# Designing a minibinder for a DUF3598 protein

The target is a DUF3598 domain-containing protein from Sorangium cellulosum.

Target sequence: MPPTCELIPIRFYFHCGWAIQVDPSFESELLYGGETLRMFDPGERREVSLSSMIYRRHDGAPFTAKEVLDTFPPHEMSGLRYEHEEGQVAGAALWMHGESDDEPEPCWVLMAIMVCPEAGRLARCTIVCKEESDRDWAVDTWRSITRTPPPVQLGPGPATS

Starting binder sequence: MSADELTPLRAAALSAFLGSGGSPYVARARRRPRSDDEDEIDYELRLPDGRTVTATRRRRGDRIVLTARDGDDRLTIVKEANEPPVATDDR

The two are predicted to dock like this:
């Protein structure tokens, strides 16, 4: 049996030129007037939420990766921390147990961000899993976030690279 | 010598806008529908420094605007239809 099954990851394209890869069984929806792309498997055991924006400083200078990554995820929160750098993209993530006194079923959360300072863009990625063993999958999914030209535009405006 | 960095207001407001209603900075939210095509959410944001400020998120059709203010420190986030949201500070 091949070590990677015949699954071909699917790519969801989102505003600001962001793209993310998930398993082919995932479905998607746009929430809150298109502000958030929610992706989930049919059993809703794994959920990915992606939000993005442009940040323009009043002085016209681009924001820095350090400026954003130093504030998110917050340093005082406990968990396993991950970093990412590839090309023009940098990111940080925190994997933590999502405990709640009111929630009987445990969950695990990757609180992550990805920034592209050259383009003035940032994306928040929140991944919620039911199993602690989903950690490597969650980190790999967050790290799959890129700013790439989409193949063919699906809407009125062309994507840019 | 001052390096620009995110202020507590800007961090809270960005998180509130991006957090899909689950932001730890939002202590309270009050939604006020105005019409079929318009609503408004008043957020009470608990800043990282412990203070509380108000931010207002208004939707008119496909356009969303969030405004947050703490004295002279201001952040505005505008989402137009089919456009990415744009955050602009005023300092």

All structures and effects here are computed rather than measured, with each effect resting on how a structure prediction rates the interface.

## The N-terminal loop and the helix

The binder substitutions D4→N + S15→D give a large predicted gain over the starting design. On the helix, D15 replaces serine's hydrogen bond to target R124 with a salt bridge and rests against target F72. In the loop, N4 gives up a salt bridge to target R57 but removes a negative charge near target D59. Either change in charge could contribute, and both enter the running best.

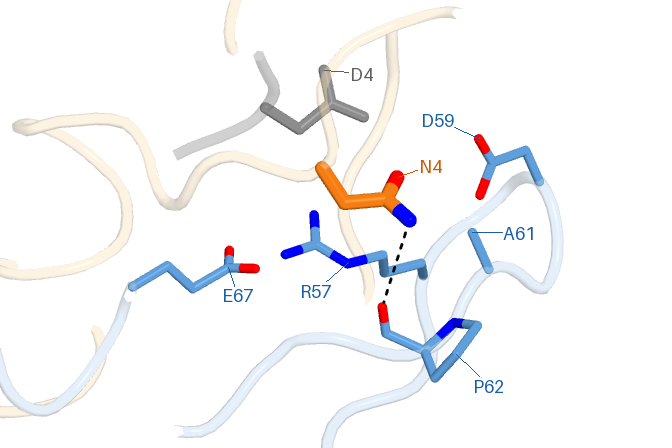
D4→N is shown near target R57, D59 and E67, with the old side chain gray, the new one orange and target residues blue. These views use one predicted model apiece and draw its polar contacts as dashes; the discussion ignores those that don't recur across predictions.

L6→D + P85→W + D90→S is predicted to destabilize the complex greatly, leaving the running best unchanged. Binder L6 normally lies against target Y55, E67 and V68, a mostly hydrophobic, partly acidic site that probably disfavors aspartate. Binder P85 contacts target M53, while D90 only grazes target H58. The variant cannot be placed reliably, so its new contacts are unknown.

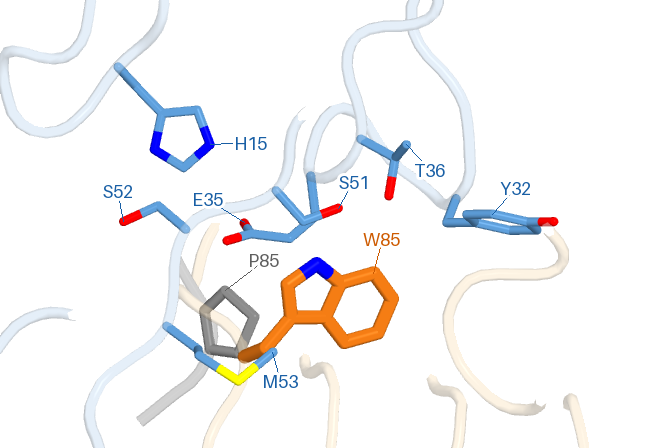
P85→W is shown near target H15, S52 and M53.

N4→D + F17→L scores far below the running best. It restores the loop's negative charge and removes the aromatic ring that meets target E35 and M53. Leucine may cover that surface less well, but there is no dependable model of the complex to check.

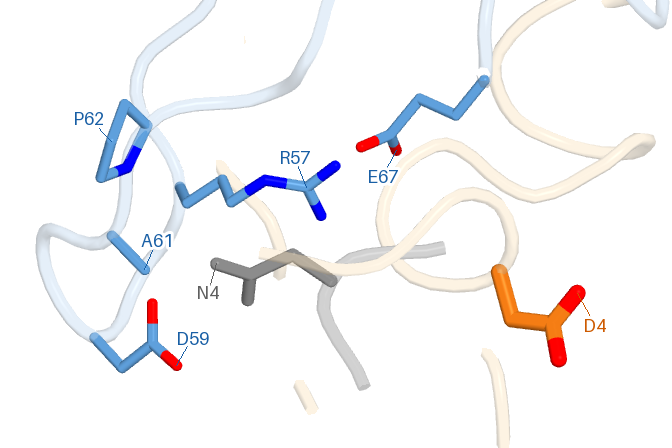
N4→D is overlaid on the earlier pose near target R57, D59 and E67.

A11→R + Y25→E is predicted to impair binding and is discarded. On the helix, R11 touches target T71 just as alanine does. In the following loop, E25 loses tyrosine's hydrogen bond to the target T71 backbone and its contact with F72, and barely reaches P74. Loss of the ring from this nonpolar patch is the likelier cause.

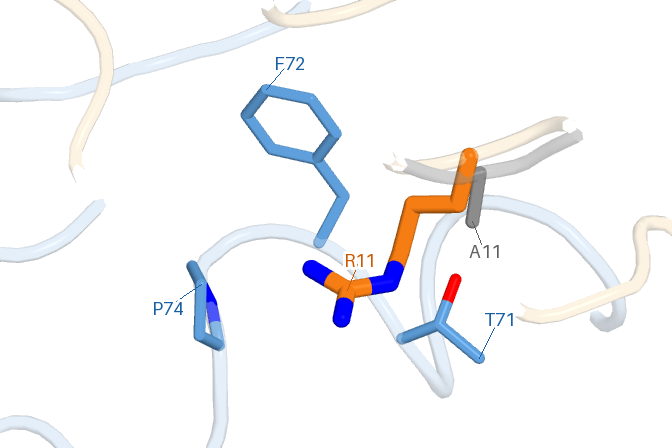
A11→R is shown near target T71, F72 and P74.

L14→F + S23→E brings a large predicted loss, with no reliable binding arrangement. In the running best, helix residue L14 fits against target M53 and L122, where a rigid ring may be too bulky. Binder S23 only brushes target R124, although its replacement could also contribute.

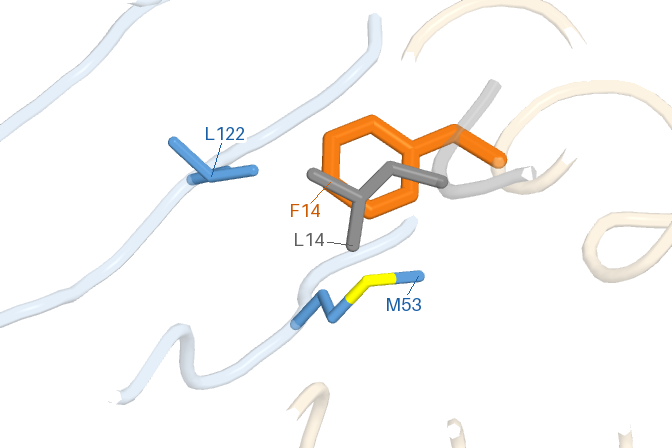
L14→F is shown beside target M53 and L122.

With L6→N + T88→D, the binder is predicted to bind much more weakly, and its placement becomes uncertain. Binder T88 hardly touches target R56, so suspicion falls mainly on position 6. Asparagine is close to leucine in size, but its polar amide is probably a poor partner for target Y55 and V68.

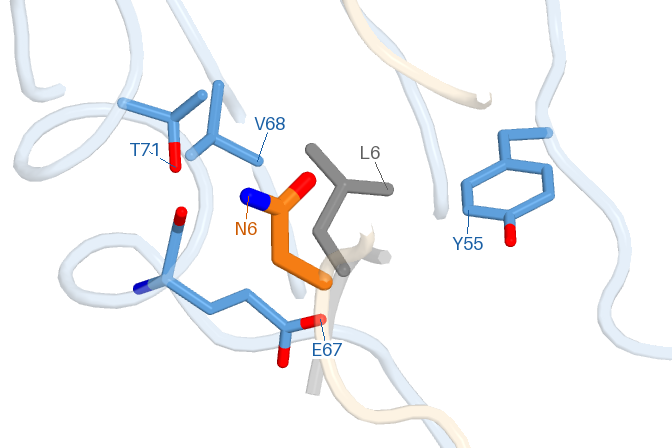
L6→N is overlaid on the earlier pose near target Y55, E67 and V68.

## Around target M53 and R124

E5→A + R10→Q + F17→Y is predicted to improve binding and becomes the running best. Binder Y17 keeps a ring on target M53 and adds a hydrogen bond to target E35. Binder Q10 removes a positive charge near target R57, and A5 removes a negative one near target E67, plausibly easing repulsion. The backbone of binder L6 also gains a hydrogen bond to target T71. No single substitution can take the credit.

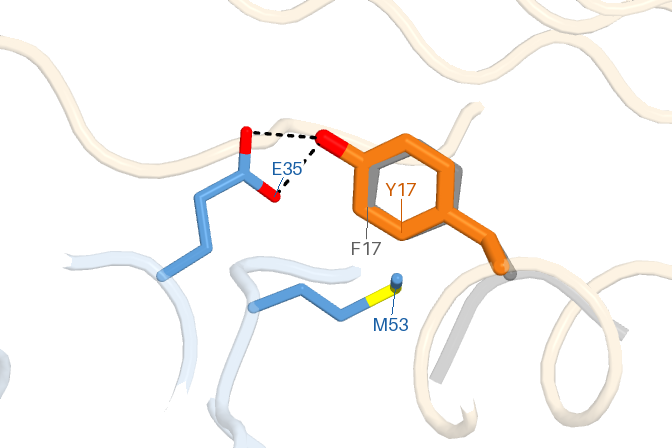
F17→Y is shown beside target E35 and M53.

D15→E + L18→V + D90→Y scores far below the running best. Binder E15 retains the salt bridge to target R124, and Y90 gains contact with target H58. The shorter V18, however, loses leucine's contacts with target S52 and M53 and its backbone hydrogen bond to S51. This suggests that the salt bridge cannot make up for looser packing under the helix.

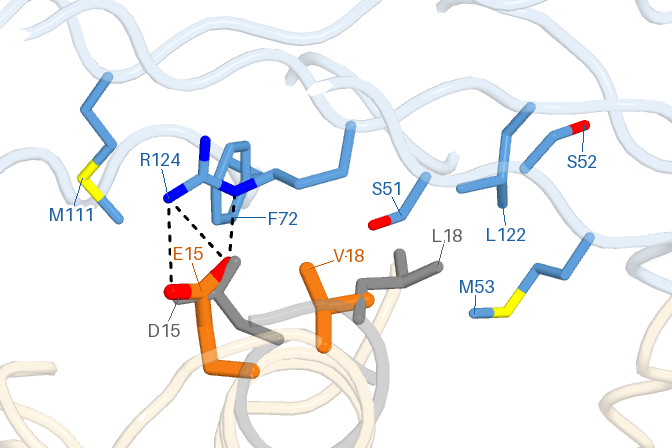
L18→V + D15→E is shown near target S51, M53, F72 and R124.

P24→Y + P48→Y + P85→W is predicted to impair binding severely and yields no trustworthy pose. All three binder prolines sit in loops and touch the target: P24 at M77 and M111, P48 at E76, and P85 at M53. Large aromatic replacements may crowd these sites or loosen the loops.

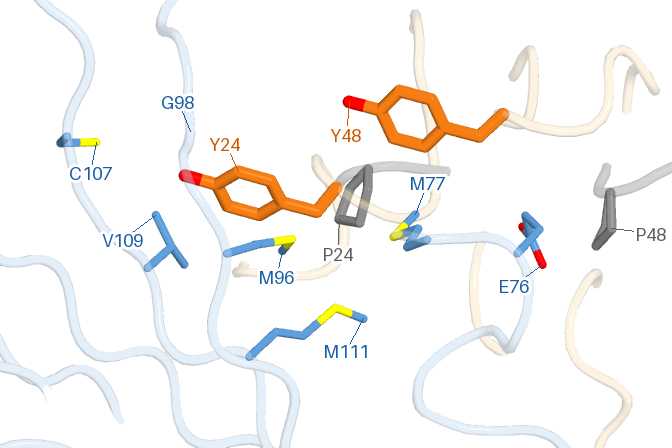
P24→Y + P48→Y is overlaid on the earlier pose near target E76, M77 and M111.

G19→M + I77→V is predicted to stabilize the complex, and both substitutions are carried forward. On the helix, M19 lies against target R124, which glycine scarcely reaches. The smaller strand residue V77 still meets target M53, and binder L14 picks up contact with target L122. Added packing is a plausible explanation, since arginine offers a nonpolar stem as well as a charge.

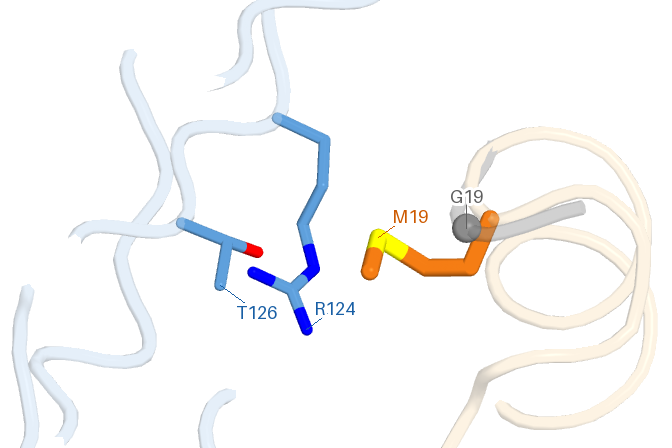
G19→M is shown beside target R124 and T126.

A large predicted loss follows D15→S + Y17→F + P48→R. The binder adopts a different pose, in which S15 hydrogen-bonds to the target T71 backbone and the salt bridge to R124 is gone. Binder positions 17 and 48 lose their respective partners, target M53 and E76, and find no steady replacements. The salt bridge may help orient the helix, but this variant does not isolate it.

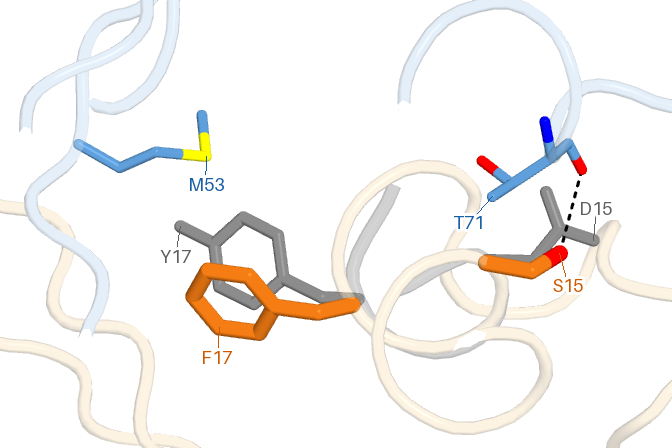
D15→S + Y17→F is shown near target M53 and T71, with the old binder overlaid on the new pose.

## The paired strands

A5→D + M19→Y + A87→L scores far below the running best and has no reliable pose. Binder A87 normally pairs its backbone with target I54 and R56 while sitting against Y55, where leucine may not fit. The other substitutions put an acid near target E67 and D70 and replace the flexible methionine on target R124, so all three are suspect.

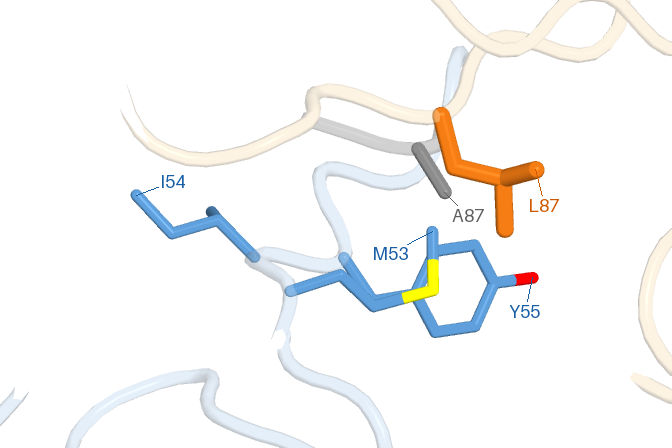
A87→L is shown beside target M53, I54 and Y55.

L6→V + A87→R + R91→K is predicted to bind much more weakly. The binder docks differently: R87 leaves the strand pairing for target I10 and F12, V6 leaves target Y55 and V68 to lie on F63 and E67, and K91 loses target H58. The result again fits a need for a small residue at binder position 87, without proving it.

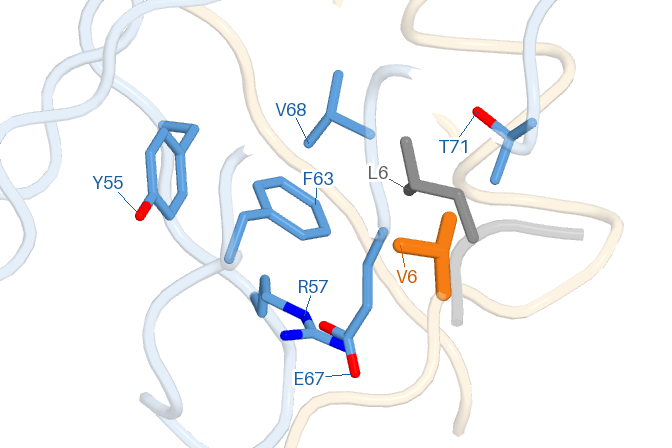
L6→V is shown near target Y55, F63, E67 and V68.

## The helix face and its surroundings

N4→R + D15→Y is predicted to destabilize the complex strongly. Binder Y15 still touches target F72 but cannot form a salt bridge with R124, while binder R4 brings a positive charge close to target R57. The pose shifts, plausibly because an attraction is lost and a repulsion added.

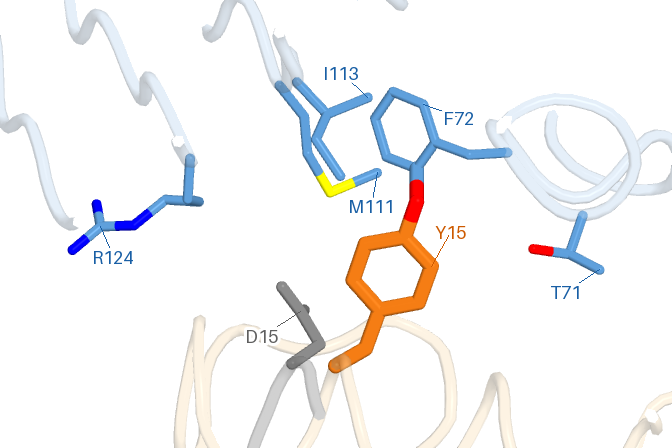
D15→Y is shown near target T71, F72 and R124.

N4→T + Y17→Q gives a predicted loss. Binder T4 gains contact with target R57, and Q17 still meets target M53, so the direct contacts do not explain the result. Elsewhere, binder L6 loses its hydrogen bond to target T71, and L14 parts from target L122.

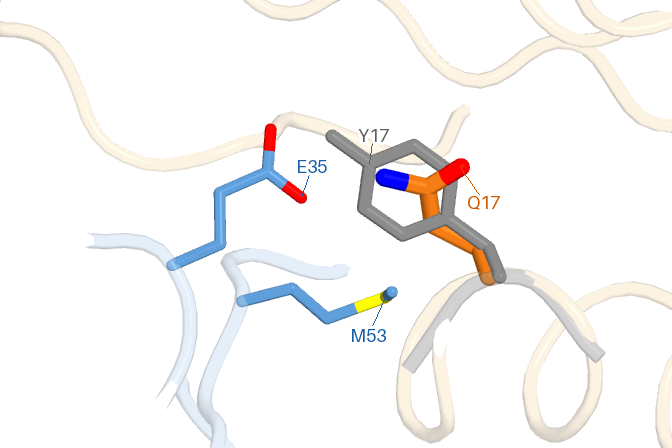
Y17→Q is shown beside target E35 and M53.

A11→H + V77→Y is predicted to impair binding greatly. Binder position 11 moves from target T71 to F72, while binder D15 and Y25 both lose contact with that ring. Binder Y77 fails to keep valine's contact with target M53. The pose shifts, perhaps to accommodate the two larger side chains.

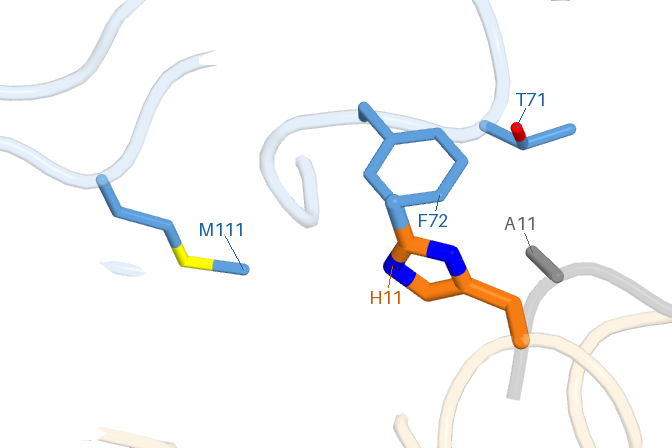
A11→H is shown near target T71, F72 and M111.

Y17→H + P85→R produces a large predicted loss and leaves the binder's position unresolved. Both original residues lie against target M53, and P85 also makes a backbone hydrogen bond with target I54. More polar side chains may suit the methionine poorly, and removing proline may loosen the approach to the paired strand.

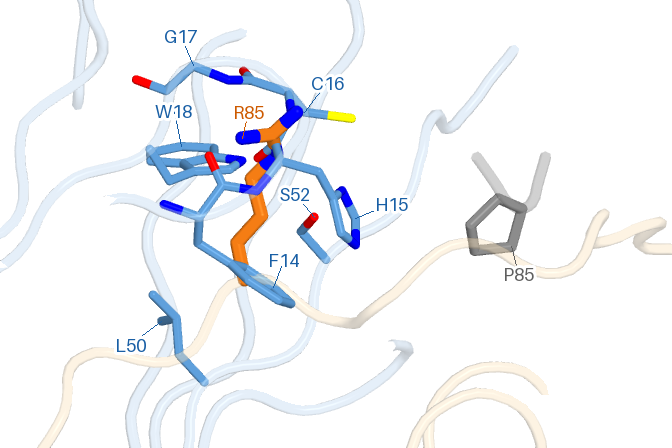
P85→R is overlaid on the earlier pose near target H15, C16 and S52.

## The whole interface

The best design carries D4→N + E5→A + R10→Q + S15→D + F17→Y + G19→M + I77→V and scores far above the start, with a confidently predicted interface.

Final binder sequence: MSANALTPLQAAALDAYLMSGGSPYVARARRRPRSDDEDEIDYELRLPDGRTVTATRRRRGDRIVLTARDGDDRLTVVKEANEPPVATDDR

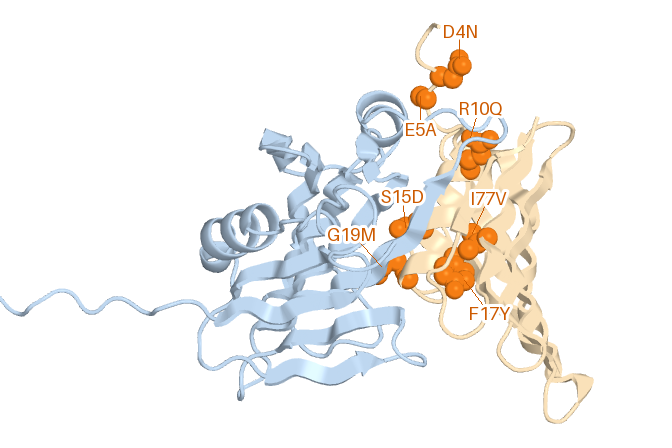
The final complex is shown with the target pale blue, the binder pale orange and the side chains that differ from the start as orange spheres.

Because every variant combines substitutions, preferences at single positions remain inferences. The predictions favor a helix with leucines at 14 and 18 and an aromatic residue, here tyrosine, at 17, all against target M53. They favor aspartate at 15 and methionine at 19 beside target R124. In the binder's loops, L6 covers target Y55 and V68, P24 meets M77 and M111, and Y25 covers F72 and P74. Binder P85 and a small A87 pair their backbones with the target between I54 and R56, and binder D89 adds hydrogen bonds to target Y55 and H58.

The predictions disfavor polar or shorter replacements for binder L6, a shorter residue at 18, extra bulk at 11, 14, 77, 85 or 87, loss of the acid at 15, and positive charge close to target R57.